User: The target is a bacterial HTH hxlR-type domain-containing protein: MARTAAVTECPMDWVLRILMGPWTTYILWVLLRSGPSRFGEIKRQVPGISAKVLTERLRMLESTGIVDRRYEATIPPRVTYSLTRRGEELRLVLNQLNELARQWRAADGKAVPAKEDEVRIAPPPAGGSAPAPMHAAEPAE

The starting binder is a 90-residue minibinder: MDELFEILEDEEDEAAKEFIEVIKKYRKVFEELMKKYGIDEDDMIQFLYFIYENFKDGKITLEELLYLMDVAENKGFEAFVKLLFKLISR

Structure prediction before any mutation:
């Protein structure tokens, strides 16, 4: 029995627990912007994430029906991660979140990249203005 | 390859322990395959994790896993991949 099943009446709790996990929303943003991707391609776009953490997050996303994992019997074999229909439904939400983030950065006088450049995910900024990197710590789940 | 073992040690089951021992024995085979086919280590780790999942689920027995390793070493990667997907699809 899950504790959330016993006490929750808020639909947001389930989604927030997924999205608020360390790295999880960033992984989803990568898949949204880059489309179907191999594990290594995702890992390179999320600097600082370990293979262990990325595996755990992708397994959770697969188990919740947000990410699909496809195996192709090519030479070499290819393992590809992509958003499911449920995962694609997050596109509107994440795009609006990105629009808000862009507005806030512009209001703060900070550089805002062109949207085309967002398809190529840059490493997280150097730690000058960023909060302590969630990516470098082993977060609680 | 050390990252694969870290991932599998967290699984804390007998299938993971057996799989680790097998992959350690054939570590050089997979390192050579990565070089030959230009396979990113992270992608090989995820492919090996996929094999582990099928071993854990019983779609591949220990004897079949050992035979797959022999095929990878002596017959080549194409034969290995073909046999793997044949076993999983039974």

What does the site look like?

Reply: The target's helices contribute Phe39, Gly40, Lys43, Arg44, Ala51, Lys52, Thr55, Glu56 and Arg59. Its strands supply Arg69, Tyr71, Val79 and Tyr81, and its loops add Arg38 and the stretch from Ala73 to Pro77. All structures and binding effects here are computed predictions, not experimental findings. Each mutant alters the incumbent, the best binder so far, and is compared with it.

User: In binder helix 3, Gln46 packs against target Phe39 and hydrogen-bonds to target Thr55 and Tyr81. What does Q46M do?

Reply: It is predicted to be neutral, so the starting design stays. Methionine keeps the Phe39 contact without the hydrogen bonds, suggesting that packing can compensate for them.

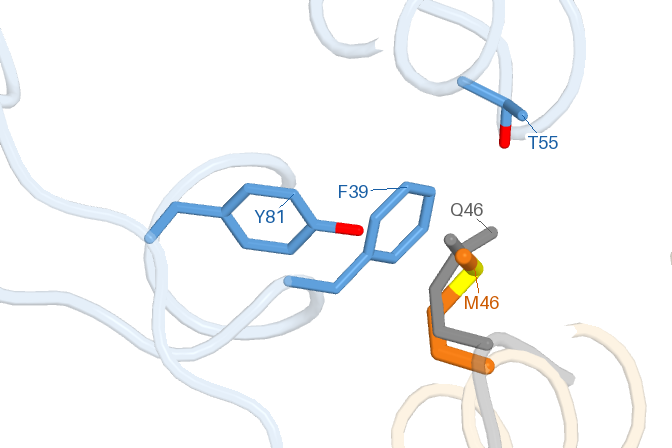
Q46M near target Phe39, Thr55 and Tyr81, with the old side chain gray, the new one orange and target residues blue. Dashes in these pictures mark polar contacts in a single prediction; only those that persist from model to model count as bonds in the text.

User: What about E78T with V81N, in helix 5? Both original residues touch target Ile75, and Val81 also meets target Ala73 and Pro77.

Reply: Predicted binding is about the same, and neither is kept. Thr78 only grazes target Ile75, while Asn81 hydrogen-bonds to the backbone of target Thr74. Binder Phe47 and Ile88 gain contact with target Tyr71, perhaps offsetting the lost packing.

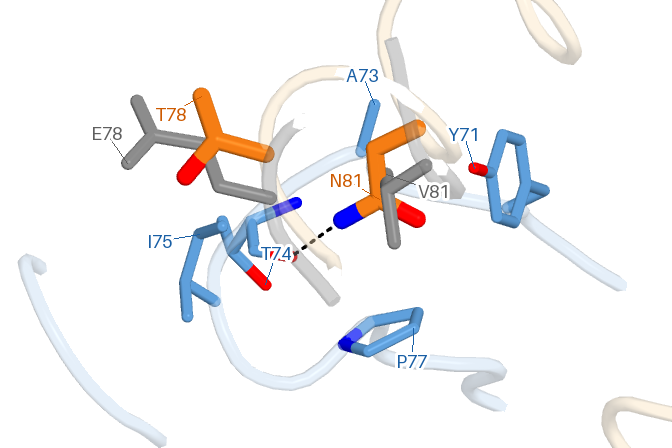
E78T and V81N beside target Ala73, Thr74, Ile75 and Pro77.

User: Binder Glu53 forms a salt bridge with target Arg69, and binder Phe85 rests on target Tyr71 and Ala73. How does E53A with F85L fare?

Reply: This mutant scores below the incumbent. Leu85 keeps both partners, but Ala53 has no lasting contact. The missing bridge is a plausible cause, though the smaller leucine may contribute.

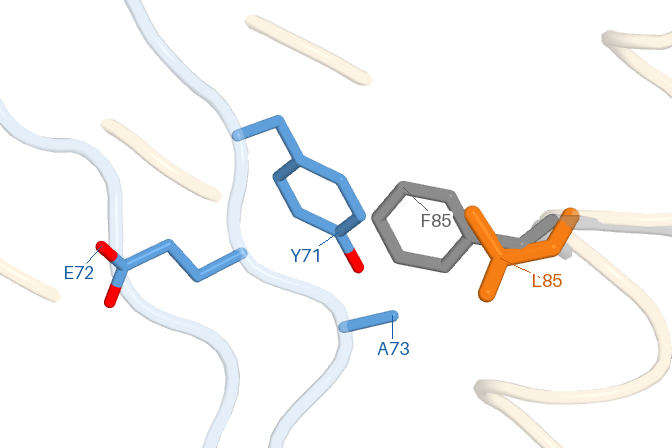
F85L near target Tyr71 and Ala73.

User: And I7K? In helix 1, Ile7 lies against target Ala51, Lys52 and Thr55.

Reply: It is predicted to be strongly deleterious. No reliable binding arrangement emerges. Lysine probably disrupts hydrophobic packing while bringing positive charge next to target Lys52.

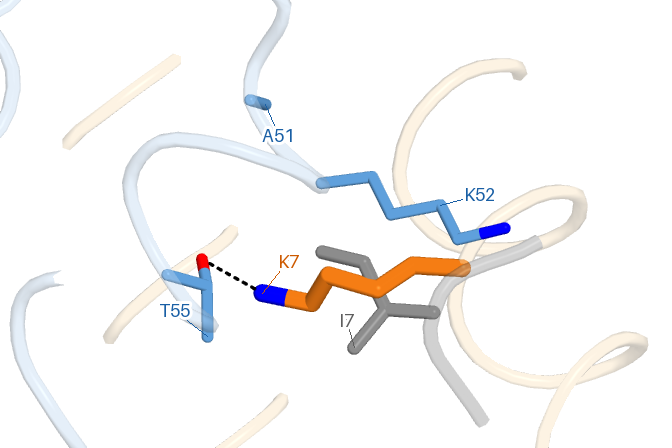
I7K with target Ala51, Lys52 and Thr55.

User: Further along that helix, Glu11 pairs with target Arg59. What happens with E11Q?

Reply: The mutation is predicted to be harmless, but is not adopted. Gln11 makes no stable contact, so this salt bridge appears dispensable.

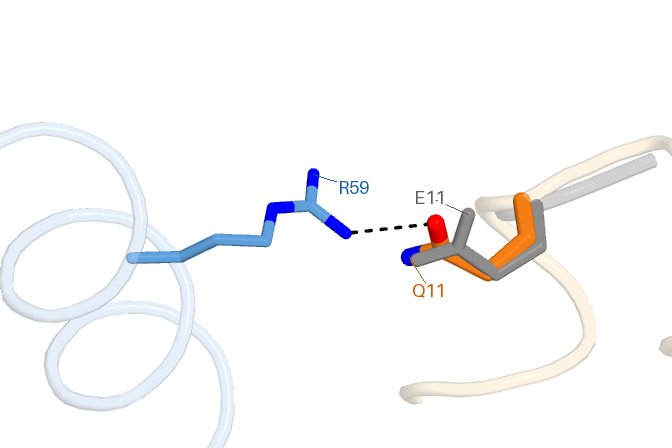
E11Q near target Arg59.

User: Binder Glu3 touches target Ala51. What does E3V do?

Reply: It scores level with the incumbent, which stays. Valine hardly reaches Ala51. Binder Ile7 also loses that residue, and binder Asp42 loses its bridge to target Lys43, with no evident net cost.

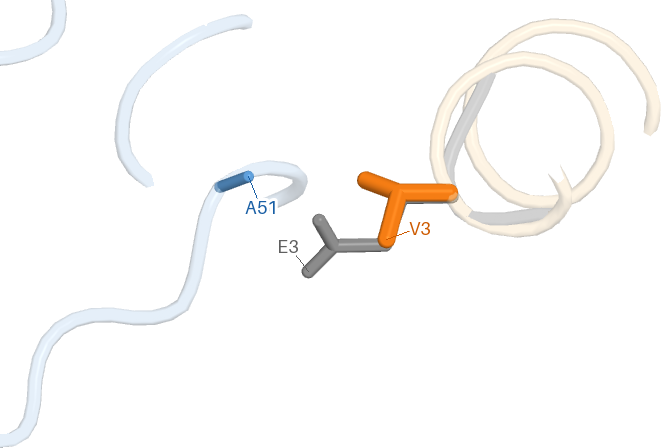
E3V near target Ala51, with the old binder laid onto the new pose.

User: Suppose E3D comes with F50L, in helix 3. Glu3 touches target Ala51, and Phe50 packs against target Tyr71.

Reply: This mutant is expected to be a stronger binder and becomes the incumbent, carrying both mutations forward. Asp3 and Leu50 keep the same partners, so the contacts do not explain the gain, and neither mutation can be credited alone.

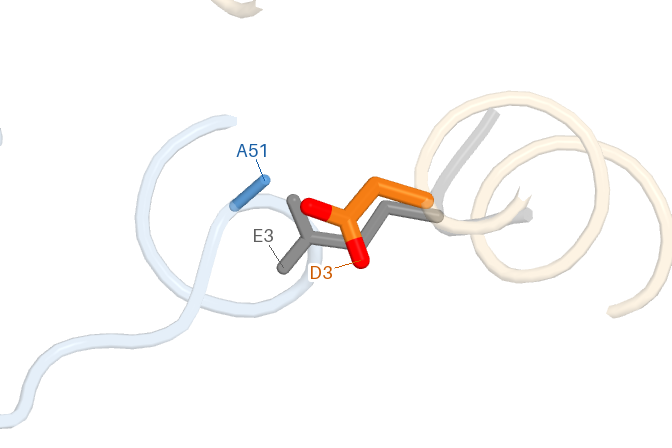
E3D beside target Ala51.

User: Binder Tyr49 packs against target Thr55 and Arg59 and hydrogen-bonds to the arginine, while Leu50 meets target Tyr71. What about Y49Q with L50Y?

Reply: Predicted binding is weaker. Gln49 only brushes its partners, Tyr50 still meets target Tyr71, and binder Gln46 loses its hydrogen bond to target Thr55. Losing the ring at 49 may matter, as may the added bulk at 50.

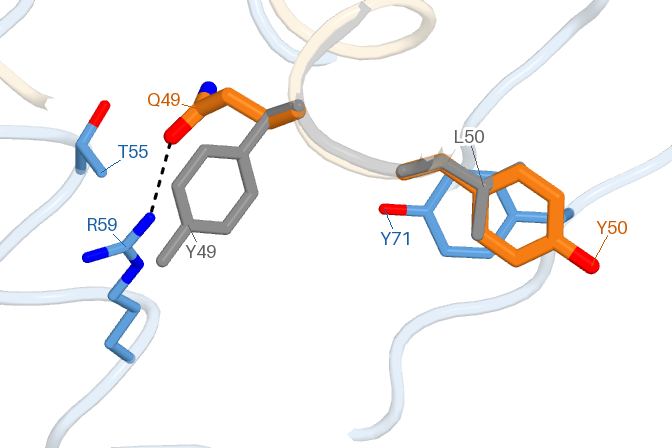
Y49Q and L50Y with target Thr55, Arg59 and Tyr71, the old binder laid onto the new pose.

User: How does Q46K with E53R fare? Gln46 contacts target Phe39, Thr55 and Tyr81, and Glu53 pairs with target Arg69.

Reply: It scores far below the incumbent, and the complex has no dependable predicted arrangement. Arg53 would face another arginine, and Lys46 would put charge against aromatic residues. Either could be responsible.

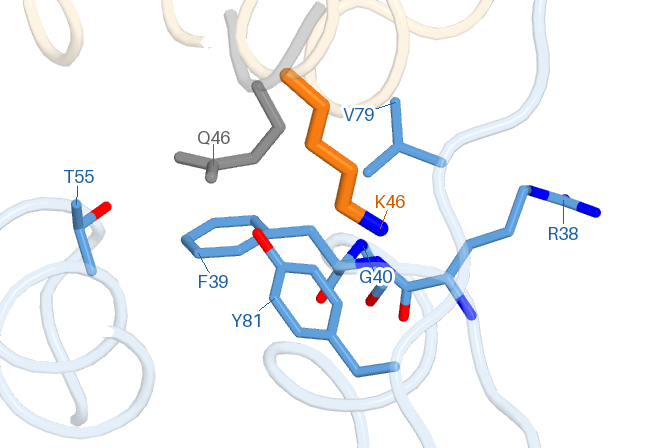
Q46K near target Phe39, Thr55 and Tyr81, with the mutant laid onto the earlier design's pose.

User: In helix 3, Phe47 rests on target Pro77 and Leu50 on target Tyr71. What do F47L and L50M do together?

Reply: They are predicted to be neutral and are not retained. Both contacts persist, suggesting that these positions accept various hydrophobic side chains.

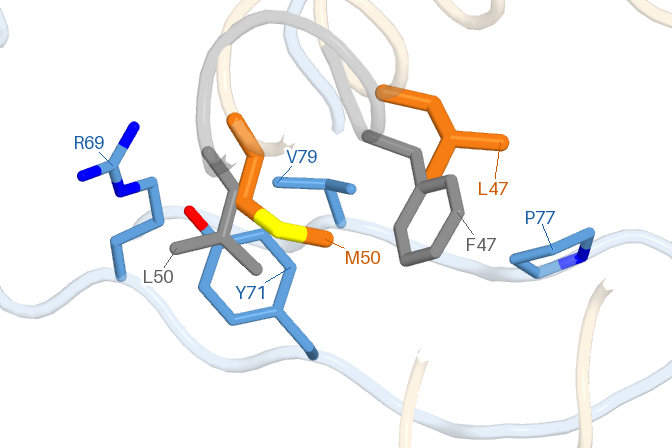
F47L and L50M with target Tyr71 and Pro77.

User: And F47M with V81I? Both original residues touch target Pro77, and Val81 also meets target Ala73 and Ile75.

Reply: Predicted binding is essentially unchanged, so the incumbent stands. The replacements keep those partners, as might be expected of conservative swaps. Elsewhere, binder Asp40 loses its bridge to target Arg44.

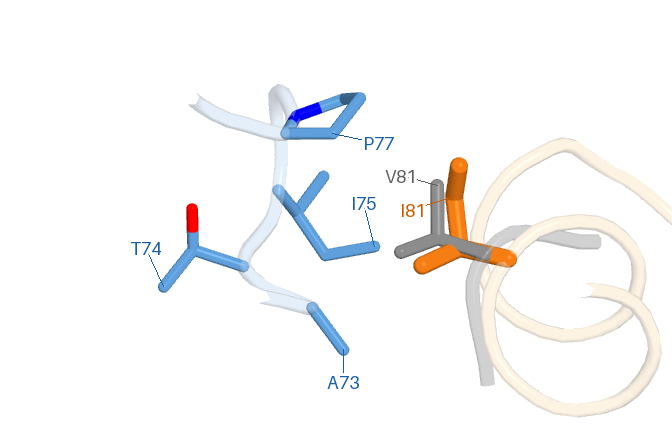
V81I beside target Ala73, Ile75 and Pro77.

User: Binder Asp43, in helix 3, packs and forms a salt bridge with target Arg38, and hydrogen-bonds to the backbone of target Gly40. What about D43S?

Reply: It is predicted to be harmful. Serine holds none of these contacts, and binder Asp40 also loses target Arg44. The carboxylate probably anchors this region by engaging a positive charge and a backbone amide at once.

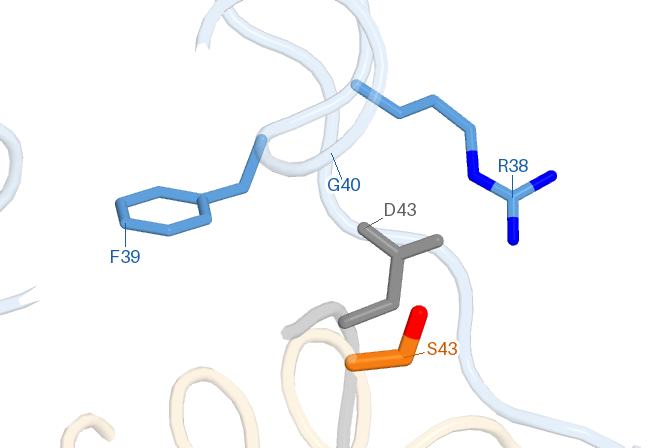
D43S near target Arg38, Phe39 and Gly40.

User: Asp13 sits in a binder loop without stable target contact. What does D13N do?

Reply: It scores about the same and is left out. Asn13 makes no lasting contact either, so this charge seems unimportant.

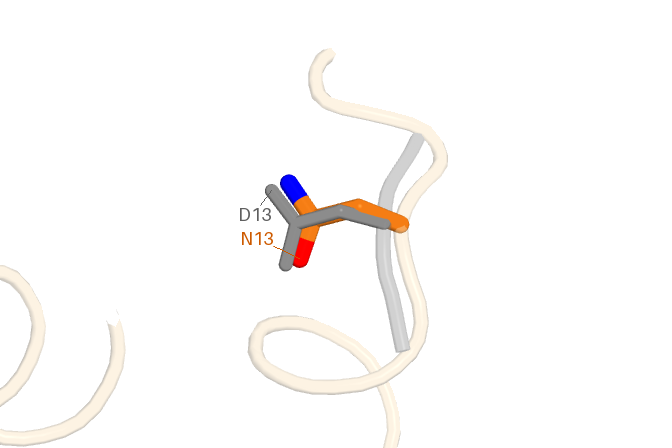
D13N, with no target residue close enough to draw.

User: Leu84, in helix 5, also lacks stable target contact. What does L84H do?

Reply: Predicted binding is much stronger, and this mutant becomes the incumbent. His84 packs against target Tyr71, as binder Phe47 now does, while binder Phe77 lets go of target Pro76. The imidazole ring probably helps complete a cluster around the tyrosine.

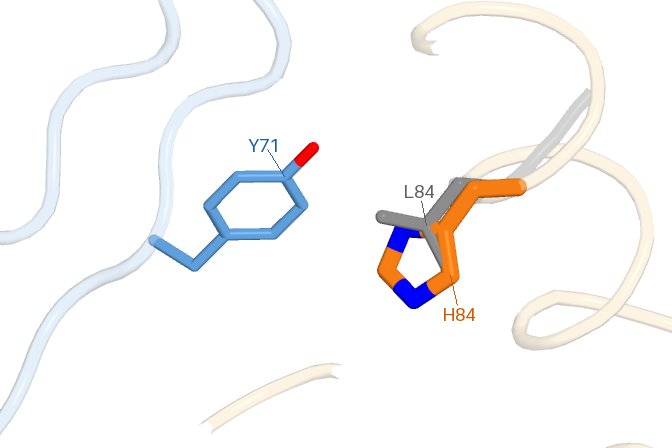
L84H beside target Tyr71.

User: Binder Asp42 packs against target Phe39 and Lys43 and pairs with that lysine's charge. Tyr49 touches target Thr55 and hydrogen-bonds to target Arg59. How does D42E with Y49E fare?

Reply: The pair is predicted to be strongly deleterious. Glu42 bridges to target Lys43 and Glu49 to target Arg59, but the packing at both positions disappears, as does binder Asp43's backbone hydrogen bond. Charge pairing apparently cannot replace a close fit here.

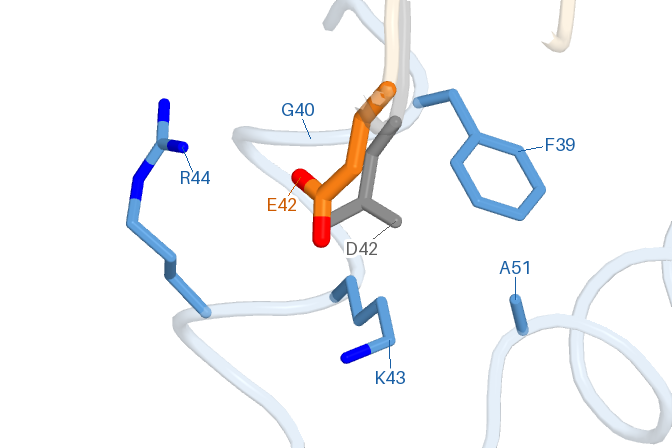
D42E among target Phe39, Gly40, Lys43 and Arg44.

User: What about D10G with Q46L? Asp10, in helix 1, bridges to target Lys52, though near the like-charged target Glu56. Gln46 contacts target Phe39, Thr55 and Tyr81.

Reply: This is expected to be a much weaker binder. The binder shifts, Gly10 loses contact, and Leu46 packs against target Phe39 and Val79 without hydrogen bonds. Since methionine was tolerated at 46, likelier causes are leucine's branching, the lost bridge or glycine loosening the helix.

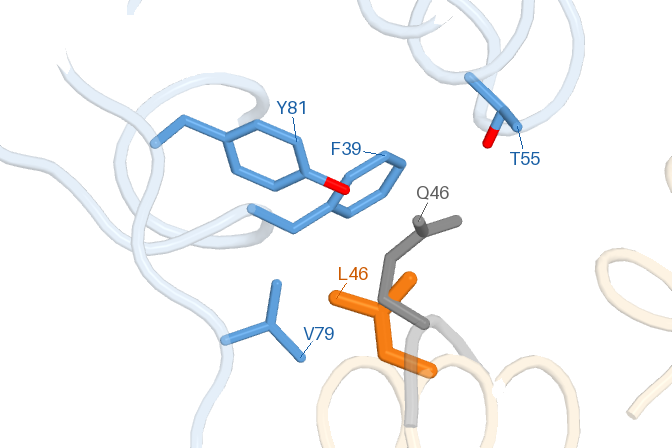
Q46L with target Phe39, Thr55, Val79 and Tyr81.

User: Binder Glu11 pairs with target Arg59, and the binder's loop residue Asp40 with target Arg44. What happens with E11R and D40V?

Reply: The mutant scores far below the incumbent. Neither replacement holds a contact, and binder His84 loses target Tyr71. Each bridge has been lost before without penalty, so repulsion from Arg11 or a loop distorted by valine may matter more.

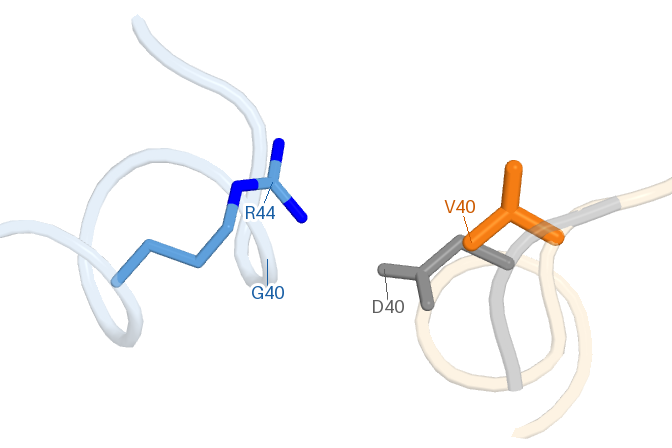
D40V near target Gly40 and Arg44.

User: And D43Q with Y49Q? Asp43 holds target Arg38 and Gly40, while Tyr49 meets target Thr55 and Arg59.

Reply: Predicted binding is much weaker. Gln43 only skims target Arg38 and Pro76, and Gln49 scarcely reaches target Thr55 and Arg59. This fits the earlier losses involving these positions, though their shares cannot be separated.

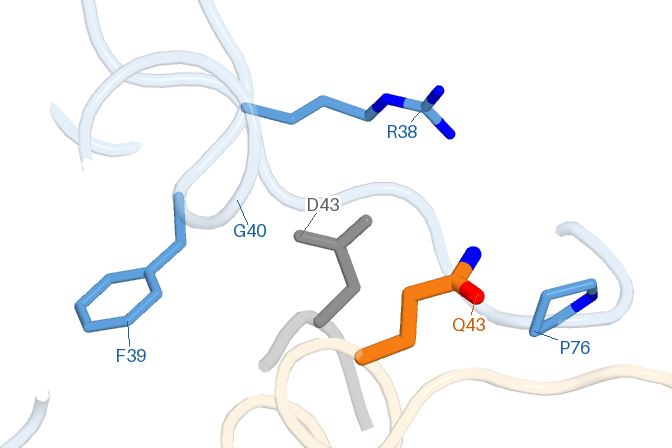
D43Q near target Arg38, Gly40 and Pro76.

User: What about Y49F with F77M? Tyr49 touches target Thr55 and hydrogen-bonds to target Arg59, and Phe77, in helix 5, rests on target Pro77.

Reply: The pair is predicted to be neutral and is not kept. Phe49 packs against target Thr55 and Arg59, Met77 keeps the proline contact, and binder Glu53 gains a bridge to target Arg59. The ring at 49 seems to matter more than its hydroxyl.

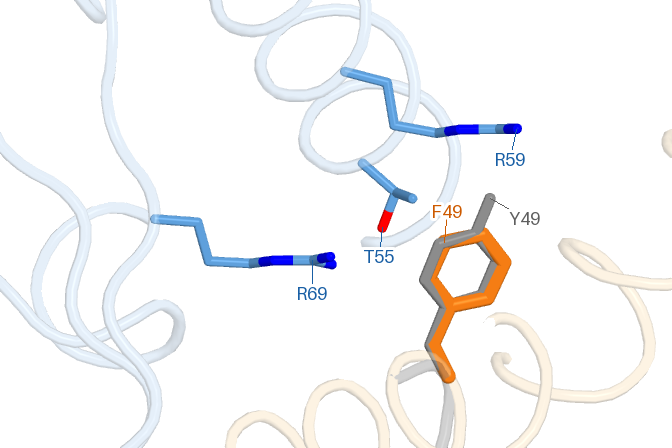
Y49F with target Thr55, Arg59 and Arg69.

User: Which design is best overall?

Reply: The one carrying E3D, F50L and L84H, which scores far above the start and has a confidently predicted interface: MDDLFEILEDEEDEAAKEFIEVIKKYRKVFEELMKKYGIDEDDMIQFLYLIYENFKDGKITLEELLYLMDVAENKGFEAFVKLHFKLISR

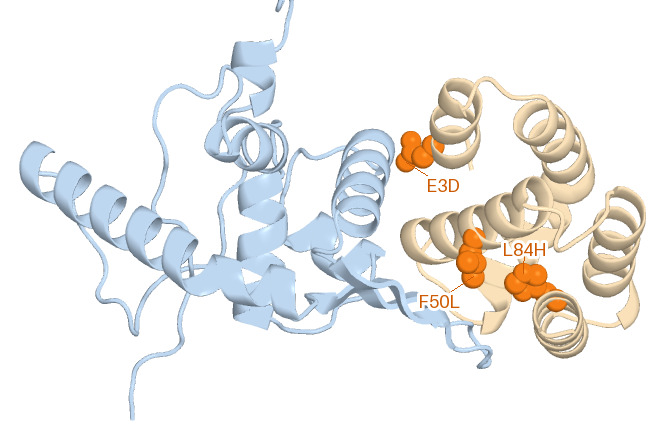
The final complex, with the target pale blue, the binder pale orange and side chains that differ from the start as orange spheres.

User: What does this target want from a binder?

Reply: The predictions favor close packing around target Tyr71, especially from histidine at binder position 84, supported by hydrophobic residues at 47 and 50. They also favor isoleucine at 7, against target Ala51, Lys52 and Thr55, and aspartate at 43, engaging target Arg38 and the Gly40 backbone.

With less certainty, because the evidence comes from paired mutations, they favor an aromatic ring at binder position 49, aspartates at 10, 40 and 42, and glutamate at 53, those acids facing the target's lysines and arginines. Binder position 46 accepts glutamine or methionine, and 3, 13, 77, 78 and 81 tolerate some variation.

The changes to avoid are positive charge at binder position 7, and probably at 11, 46 and 53, removing the carboxylate at 43, and trading ring packing at 49 for a flexible polar side chain.